A minibinder against bacterioferritin

The starting design is a helical minibinder of 81 residues, modelled against bacterioferritin, a bacterial iron storage protein. Nothing here is measured in a lab: the structures are predicted, and each outcome reflects how the model rates the interface.

Target sequence: MRGHQEVVEALNAILSAELAAINQYYVHYKMCENWGYSKLAGKKREESLEEMRDADHLIERILFLGGVPNMQRMNPVCVGEDPIEQHRLDLEMELEATKRLNEAIRLSHENGDNGTRHLLEEMLESEESSVDWLEAQLGIVEKIGEAAYLAEQM

Starting design: GDDDDDDDDEEDEERIKQLVQLVEYLLSMFEFLVDNNDPADFIFLILKLIGIVVEAIAKIGDYEAAAKYAEQAKEILAKWQ

Co-folded model of the target and the binder:
Amino acid sequence: MRGHQEVVEALNAILSAELAAINQYYVHYKMCENWGYSKLAGKKREESLEEMRDADHLIERILFLGGVPNMQRMNPVCVGEDPIEQHRLDLEMELEATKRLNEAIRLSHENGDNGTRHLLEEMLESEESSVDWLEAQLGIVEKIGEAAYLAEQM
Amino acid sequence: GDDDDDDDDEEDEERIKQLVQLVEYLLSMFEFLVDNNDPADFIFLILKLIGIVVEAIAKIGDYEAAAKYAEQAKEILAKWQ
């Protein structure tokens, strides 16, 4: 019982972060679209949809474990005022997500919950892919400058 | 009856309260997406998520709440082309 409660609590903490991530990527998608950076808008849109699919799987898993998915306190939604700040905020959010997922993976393993561990490992791979992409974008900005980077994102 | 007044009823009431908070949040997001005429992928994903939570409410036994939120989702969807 205590082990199941700890896993469900960890999943709800991840769910709260996923709900905030949906909104953060959605707002950044709309802002990039408004500015005319169509390639960035497309990428942020896809990230928002991926977070929504993750929330779906989390809710199903919480219910399967006999827990209750809930909206305790939604994690902050951090909106960047330009695309470079947006990348930095999204990277910070994704790095926090990887830390949270790794802790929940460990907890799931310790409680013998390999079904949850498997779900979280798949989510972790997706979040790590997002981190890799964001780090690459920020690296490109550093090398060629903001104006040249944004010209390629139209 | 004494069977209806046990601790399970209080636990179920708290579970339903938490699920209601979640479904109301999801419905608010769904209505926002519909009002902005957002792409179908967003609309279908959020609607699926609402359906999962509504089903959970029904499984606990609050069929009136489940029906209420299912109808709200249907009304919001009707505004979407």
């Amino acid at each position: 019982m205590r082990g199941h409660q700890e896993v469900v609590e960890a999943l709800n903490a991840i769910l709260s972060a996923e709900l905030a991530a949906i909104n953060q990527y959605y707002v950044h998608y709309k802002m990039c679209e408004n500015w005319g950076y169509s390639k960035l808008a497309g990428k942020k849109r896809e990230e928002s949809l991926e977070e929504m699919r993750d929330a779906d799987h989390l809710i199903e898993r919480i219910l399967f474990l006999g827990g209750v998915p809930n909206m305790q306190r939604m994690n902050p939604v951090c909106v960047g005022e330009d695309p470079i700040e947006q990348h930095r905020l999204d990277l910070e959010m994704e790095l926090e997500a990887t830390k949270r997922l790794n802790e929940a993976i460990r907890l799931s393993h310790e409680n013998g919950d390999n079904g949850t561990r498997h779900l979280l490992e798949e989510m972790l791979e997706s979040e790590e892919s997002s981190v890799d992409w964001l780090e690459a974008q920020l690296g490109i900005v550093e090398k060629i400058g903001e104006a040249a980077y944004l010209a390629e994102q139209m | 009856g004494d069977d209806d007044d046990d601790d399970d009823d209080e636990e179920d009431e708290e579970r339903i309260k938490q699920l209601v908070q979640l479904v109301e949040y999801l419905l608010s997001m769904f209505e926002f997406l519909v009002d902005n005429n957002d792409p179908a992928d967003f609309i279908f994903l959020i609607l699926k998520l609402i359906g999962i939570v509504v089903e959970a409410i029904a499984k606990i036994g609050d069929y009136e709440a489940a029906a209420k939120y299912a109808e709200q989702a249907k009304e919001i969807l009707a505004k979407w082309q």

The binder lays two helices across the target. On helix 1, Arg15, Gln18, Leu19 and Leu22 cover the target loop from Val68 to Asn70, Tyr25 reaches target Leu19 and Asn23, and Phe32 and Leu33 meet target Tyr26. In the connecting loop, Asp38 pairs with target Lys30 and Pro39 rests on target Arg45. Helix 2 presents Phe42, Leu45, Leu49, Ile52 and Ala56 to the target's helical stretch from Arg45 to Leu63, while binder Asp41 and Lys48 add salt bridges. All mutations are in the binder, and each variant is built on and compared with the template, meaning the best design so far.

Variant 1. Glu71Lys ranks about level with the template. The position lies on helix 3, and neither glutamate nor lysine keeps a consistent contact with the target, which probably explains why reversing the charge matters so little. The starting design remains the template.

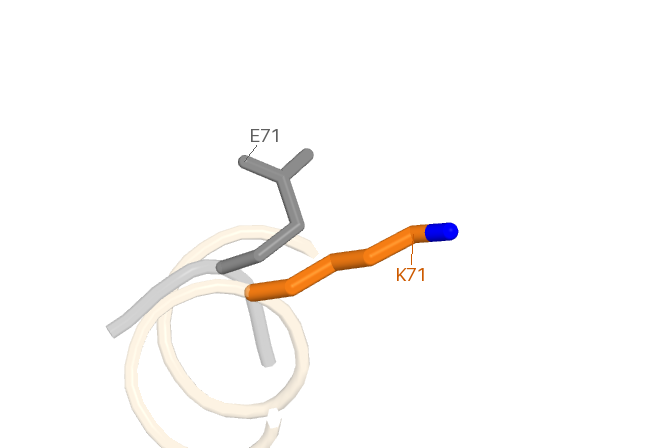
Glu71Lys, with no target residue near enough to draw; close-ups show the old side chain in gray, the new one in orange and target residues in blue. These views use one predicted model apiece and draw its polar contacts as dashes; only those that persist from model to model count as bonds in the text.

Variant 2. Phe42Val ranks far worse. In the template, this helix 2 ring nestles among target Tyr26, Tyr29, Arg45, Ser48, Leu49 and Met52. With valine, the model cannot place the binder reliably. A short, branched side chain probably leaves much of that pocket empty, and Phe42 stays.

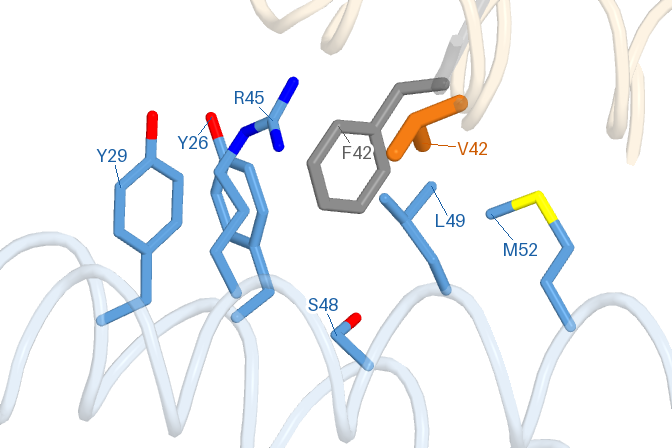
Phe42Val laid onto the template's pose, with target Tyr26, Tyr29, Arg45, Ser48, Leu49 and Met52.

Variant 3. Tyr25Leu makes the design far less likely to bind, by the model. The tyrosine, on helix 1, lies against target Leu19, Met71 and Met74 and hydrogen bonds to Asn23. The variant has no dependable pose to inspect. Leucine is hydrophobic but has neither the flat ring nor the hydroxyl, and either loss could matter.

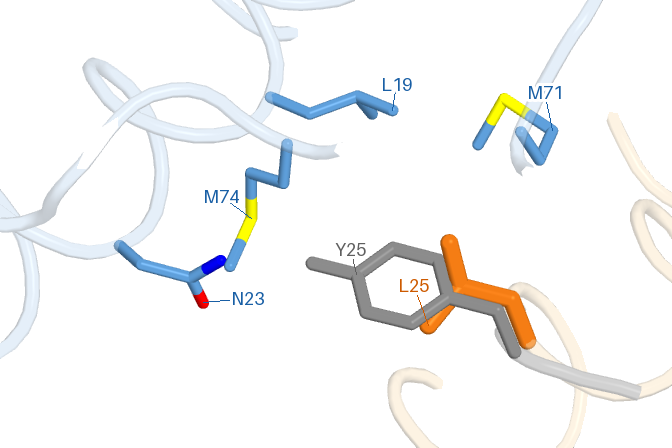
Tyr25Leu beside target Leu19, Asn23, Met71 and Met74.

Variant 4. With Tyr25Lys+Phe42Leu, the ranking is far worse, and the binder's placement becomes uncertain. Lysine brings a charge to the largely nonpolar patch around target Leu19 and Met71, while leucine replaces the ring between target Tyr26 and Met52. Both are plausible causes, and their effects cannot be separated here.

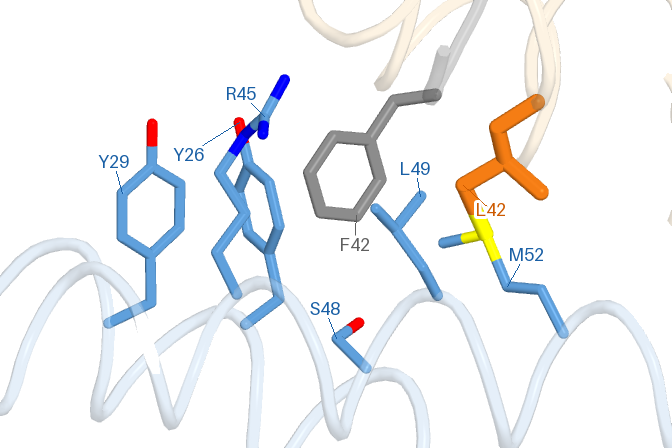
The Phe42Leu mutation among target Tyr26, Tyr29, Arg45, Leu49 and Met52.

Variant 5. Val53Ala comes out far worse than the template. Val53, on helix 2, only grazes target Ile59, yet with alanine the model finds no convincing arrangement of the complex. The contacts do not explain so large an effect. The valine may support the binder's own packing, but that is a guess.

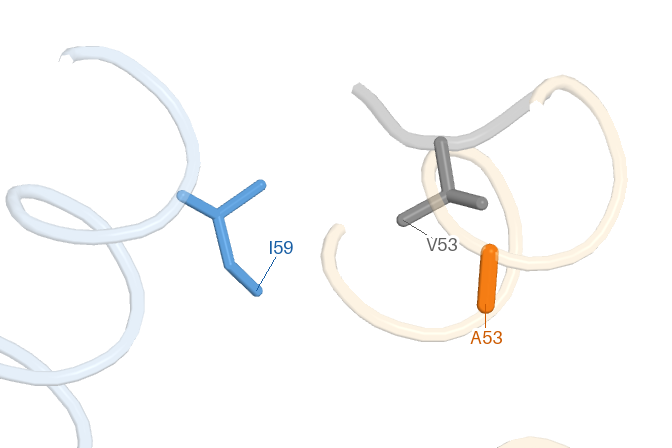
Val53Ala near target Ile59.

Variant 6. The model rates Tyr25Arg far less likely to bind, and offers no trustworthy pose. Arginine could in principle hydrogen bond to target Asn23, but its charged, flexible side chain seems a poor substitute for a ring against target Leu19, Met71 and Met74. Together with the leucine and lysine variants, this suggests that the site favors aromatic packing combined with a neutral polar tip.

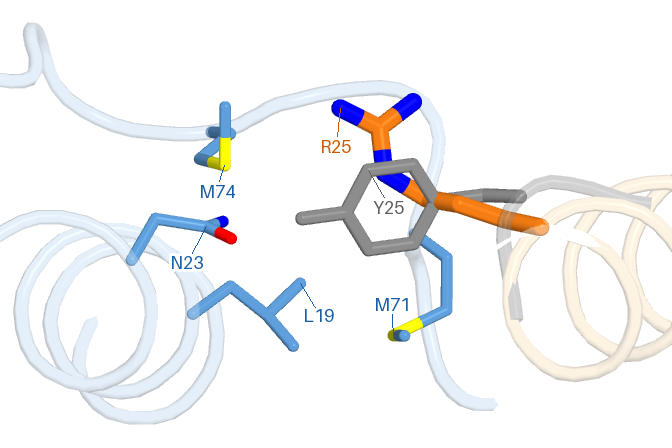
Tyr25Arg with target Leu19, Asn23, Met71 and Met74.

Variant 7. Phe32Met ranks better. Near the end of helix 1, methionine lies against target Tyr26 as the phenylalanine does, and binder Asn36 gains a hydrogen bond to that same tyrosine. The slimmer, more flexible side chain may preserve the nonpolar contact while letting Asn36 approach. This variant becomes the template.

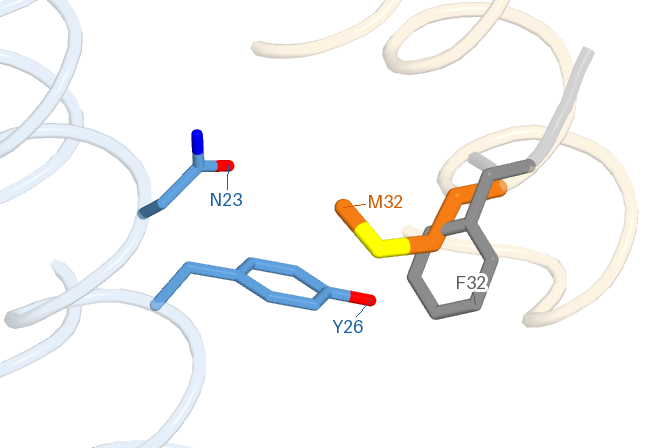
Phe32Met next to target Asn23 and Tyr26.

Variant 8. Arg15Glu+Phe42His ranks far worse. On helix 1, Arg15 rests on target Val68, close to the like charge of target Arg2. Glutamate removes that repulsion but hardly reaches Val68. His42 keeps target Leu49 and Met52 while giving up Tyr26, Arg45 and Ser48. Elsewhere, binder Met29 meets target Asn23 and binder Ile52 meets target Ile59, but binder Ala56 leaves target Leu63. Poorer filling of the pocket by a smaller, more polar ring would fit the Phe42Val result, although Glu15 may share the blame.

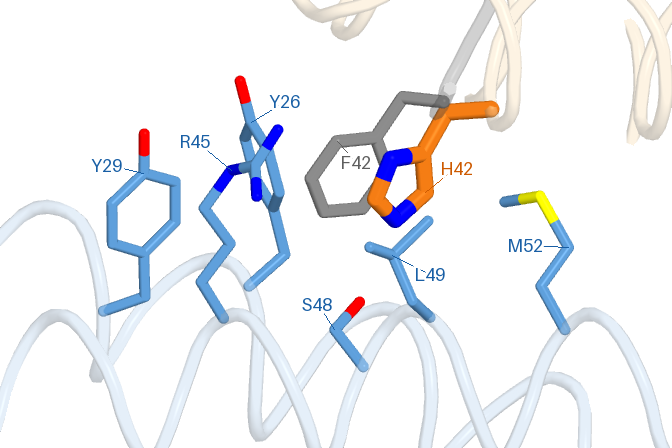
The Phe42His mutation among target Tyr26, Tyr29, Arg45, Leu49 and Met52.

Variant 9. Ile46Pro is less likely to bind, by the model. Proline makes fuller contact with target Met52, which isoleucine only brushes, and binder Arg15 no longer sits near target Arg2. However, binder Pro39 loses its contact with target Arg45. Proline lacks the backbone hydrogen bond donor that a helix relies on, so strain in helix 2 probably outweighs the local gain.

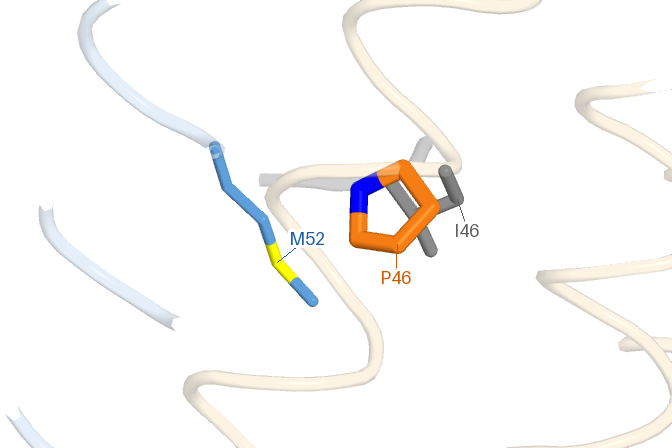
Ile46Pro beside target Met52.

Variant 10. Asp41Thr gives a far worse ranking. At the start of helix 2, the aspartate forms a salt bridge with target Arg45 and touches target Leu49. With threonine, the model does not settle on a pose. A neutral side chain cannot replace the charge pair, which is the likeliest reason, though threonine also suits helices rather poorly.

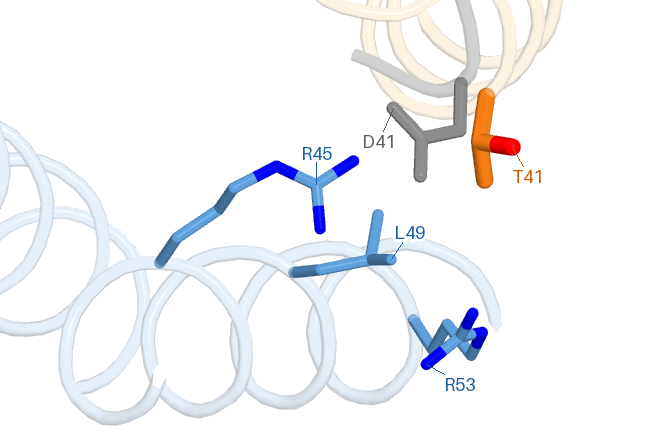
Asp41Thr with target Arg45, Leu49 and Arg53.

Variant 11. Gln18Leu+Ile52Thr ranks far better. On helix 1, Leu18 touches target Val68 and Asn70 just as glutamine does, but its nonpolar surface may suit the valine better. On helix 2, Ile52 lies against the charged target Glu60, whereas the smaller Thr52 leaves it and only skims target Ile59 and Leu63. Binder Leu49 also picks up target Ile59. The pair may match polarity to the target more closely, but neither mutation is tested alone, so neither can take the credit. Both pass into the template.

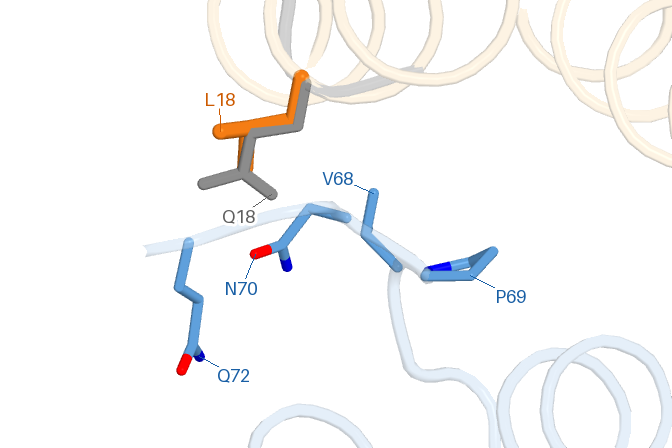
The Gln18Leu mutation beside target Val68, Pro69, Asn70 and Gln72.

Variant 12. Arg15Phe lowers the predicted likelihood of binding. Both side chains reach target Val68 from helix 1, and the variant even adds a hydrogen bond from binder Tyr25 to the backbone of target Leu19. The contacts leave the decline unexplained. One possibility is that arginine better suits the binder's acidic N-terminal stretch nearby.

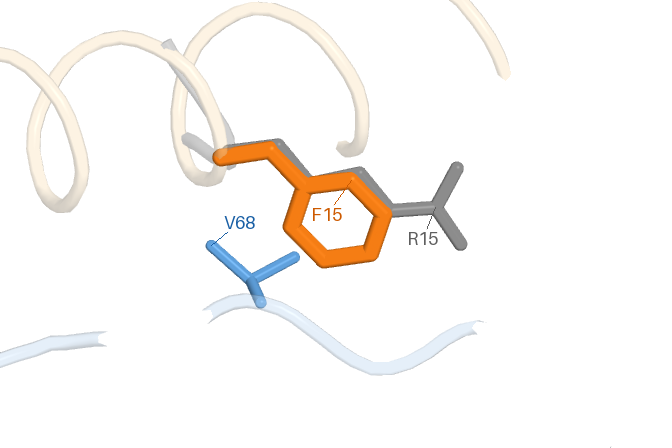
Arg15Phe next to target Val68.

Variant 13. Ala56Val ranks worse. Either residue touches target Leu63 from the far end of helix 2, but with valine, binder Met29 loses target Ile22 and binder Leu49 loses target Ile59. The extra bulk may prop the binder slightly away from the surface, so the template keeps its alanine.

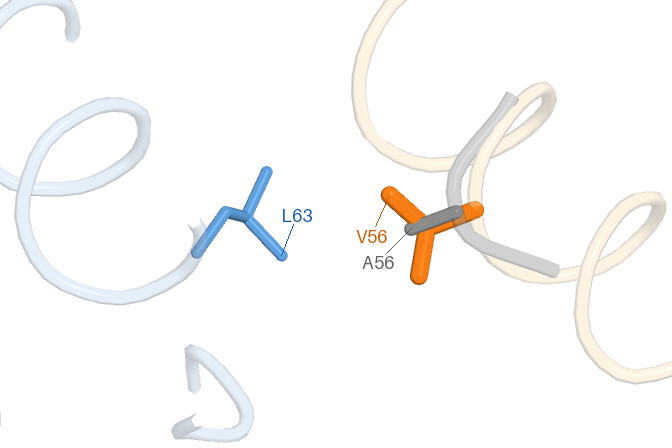
Ala56Val next to target Leu63.

Variant 14. By the model, Leu22Ile+Leu49Glu is less likely to bind. On helix 1, Ile22 keeps target Pro69 and adds target Leu15, Leu19, Asn70 and Met71. Binder Tyr25 gains a hydrogen bond to the backbone of target Leu19, and binder Asn36 and Ile46 reach target Lys30 and Met52, respectively. On helix 2, however, Glu49 loses the leucine's contact with target Ile59 and sets a negative charge against target Asp56. That repulsion plausibly outweighs all the added contacts, although the two mutations are not tested separately.

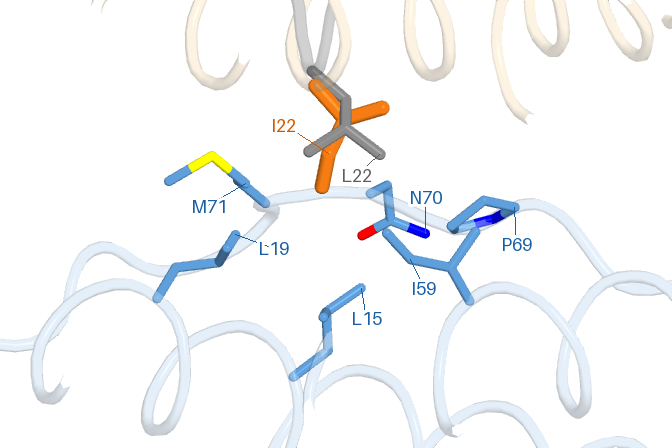
The Leu22Ile mutation with target Leu15, Leu19, Ile59, Pro69, Asn70 and Met71.

Variant 15. Pro39Ser earns a better ranking. In the loop between the helices, proline simply leans on target Arg45, whereas serine hydrogen bonds to it. Binder Asn36 now touches target Lys30, and binder Ile46 touches target Met52. A polar partner for the arginine and a more pliable loop may both help the helices settle. Ser39 is carried into the template.

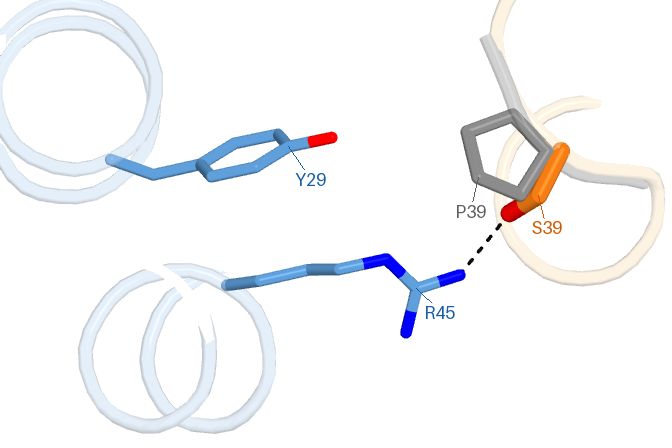
Pro39Ser with target Tyr29 and Arg45.

Variant 16. With Lys48Trp, the design ranks worse. The helix 2 lysine forms salt bridges with target Asp56 and Glu60, while tryptophan offers only a hydrogen bond to Asp56. Binder Val53 gains contact with target Ile59, and binder Asn36 loses target Lys30. This acidic patch appears to favor a positive charge over a large neutral ring, and Lys48 stays.

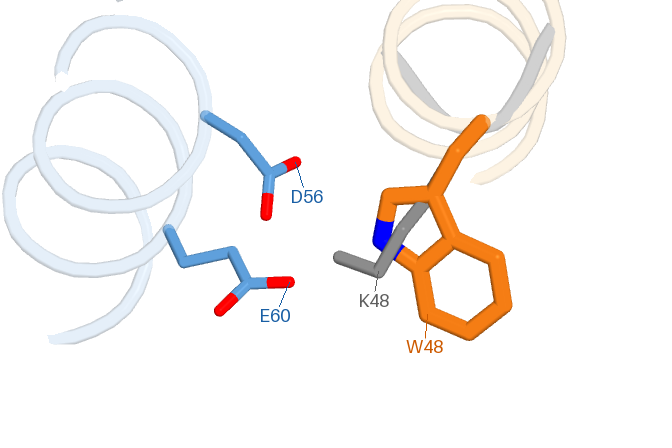
Lys48Trp facing target Asp56 and Glu60.

The best design overall is variant 15, which carries Gln18Leu+Phe32Met+Pro39Ser+Ile52Thr. It ranks far better than the starting design, and the model is confident in its interface.

Final design: GDDDDDDDDEEDEERIKLLVQLVEYLLSMFEMLVDNNDSADFIFLILKLIGTVVEAIAKIGDYEAAAKYAEQAKEILAKWQ

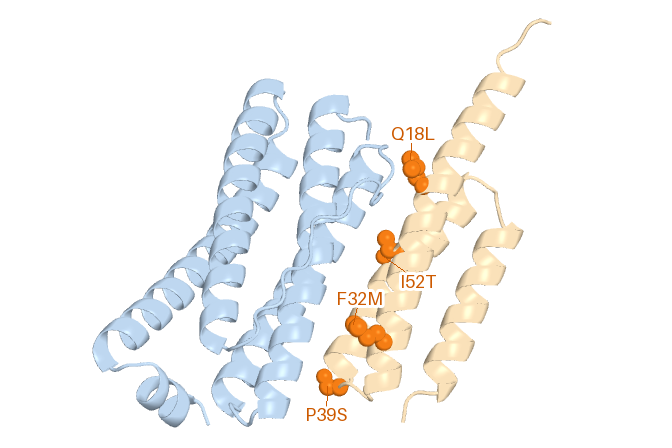
The final complex, with the target in pale blue, the binder in pale orange and the side chains that differ from the start as orange spheres.

Against this target, the predictions favor a binder anchored by two aromatic residues. Phe42 fills the pocket lined by target Tyr26, Leu49 and Met52, and Tyr25 covers target Leu19 and Met71 while hydrogen bonding to Asn23. Every variant that replaces either ranks far worse. Around these anchors, the favored design matches charges: binder Asp41 with target Arg45, binder Lys48 with target Asp56 and Glu60, and binder Asp38, which is never varied, with target Lys30.

Elsewhere on the binder, the model prefers a flexible Met32 beside target Tyr26 and a small, hydrogen bonding Ser39 beside target Arg45. It also favors nonpolar Leu18 at target Val68 together with the smaller, polar Thr52, though the evidence covers only the pair. Binder Leu49 is probably best kept nonpolar against target Ile59.

The predictions argue against proline within helix 2, extra bulk at binder position 56, phenylalanine in place of Arg15, trimming Val53 to alanine and, less certainly, an acidic residue facing target Asp56. Additional contacts alone do not ensure a better ranking; the model appears to favor them when shape, charge and helix geometry are also preserved.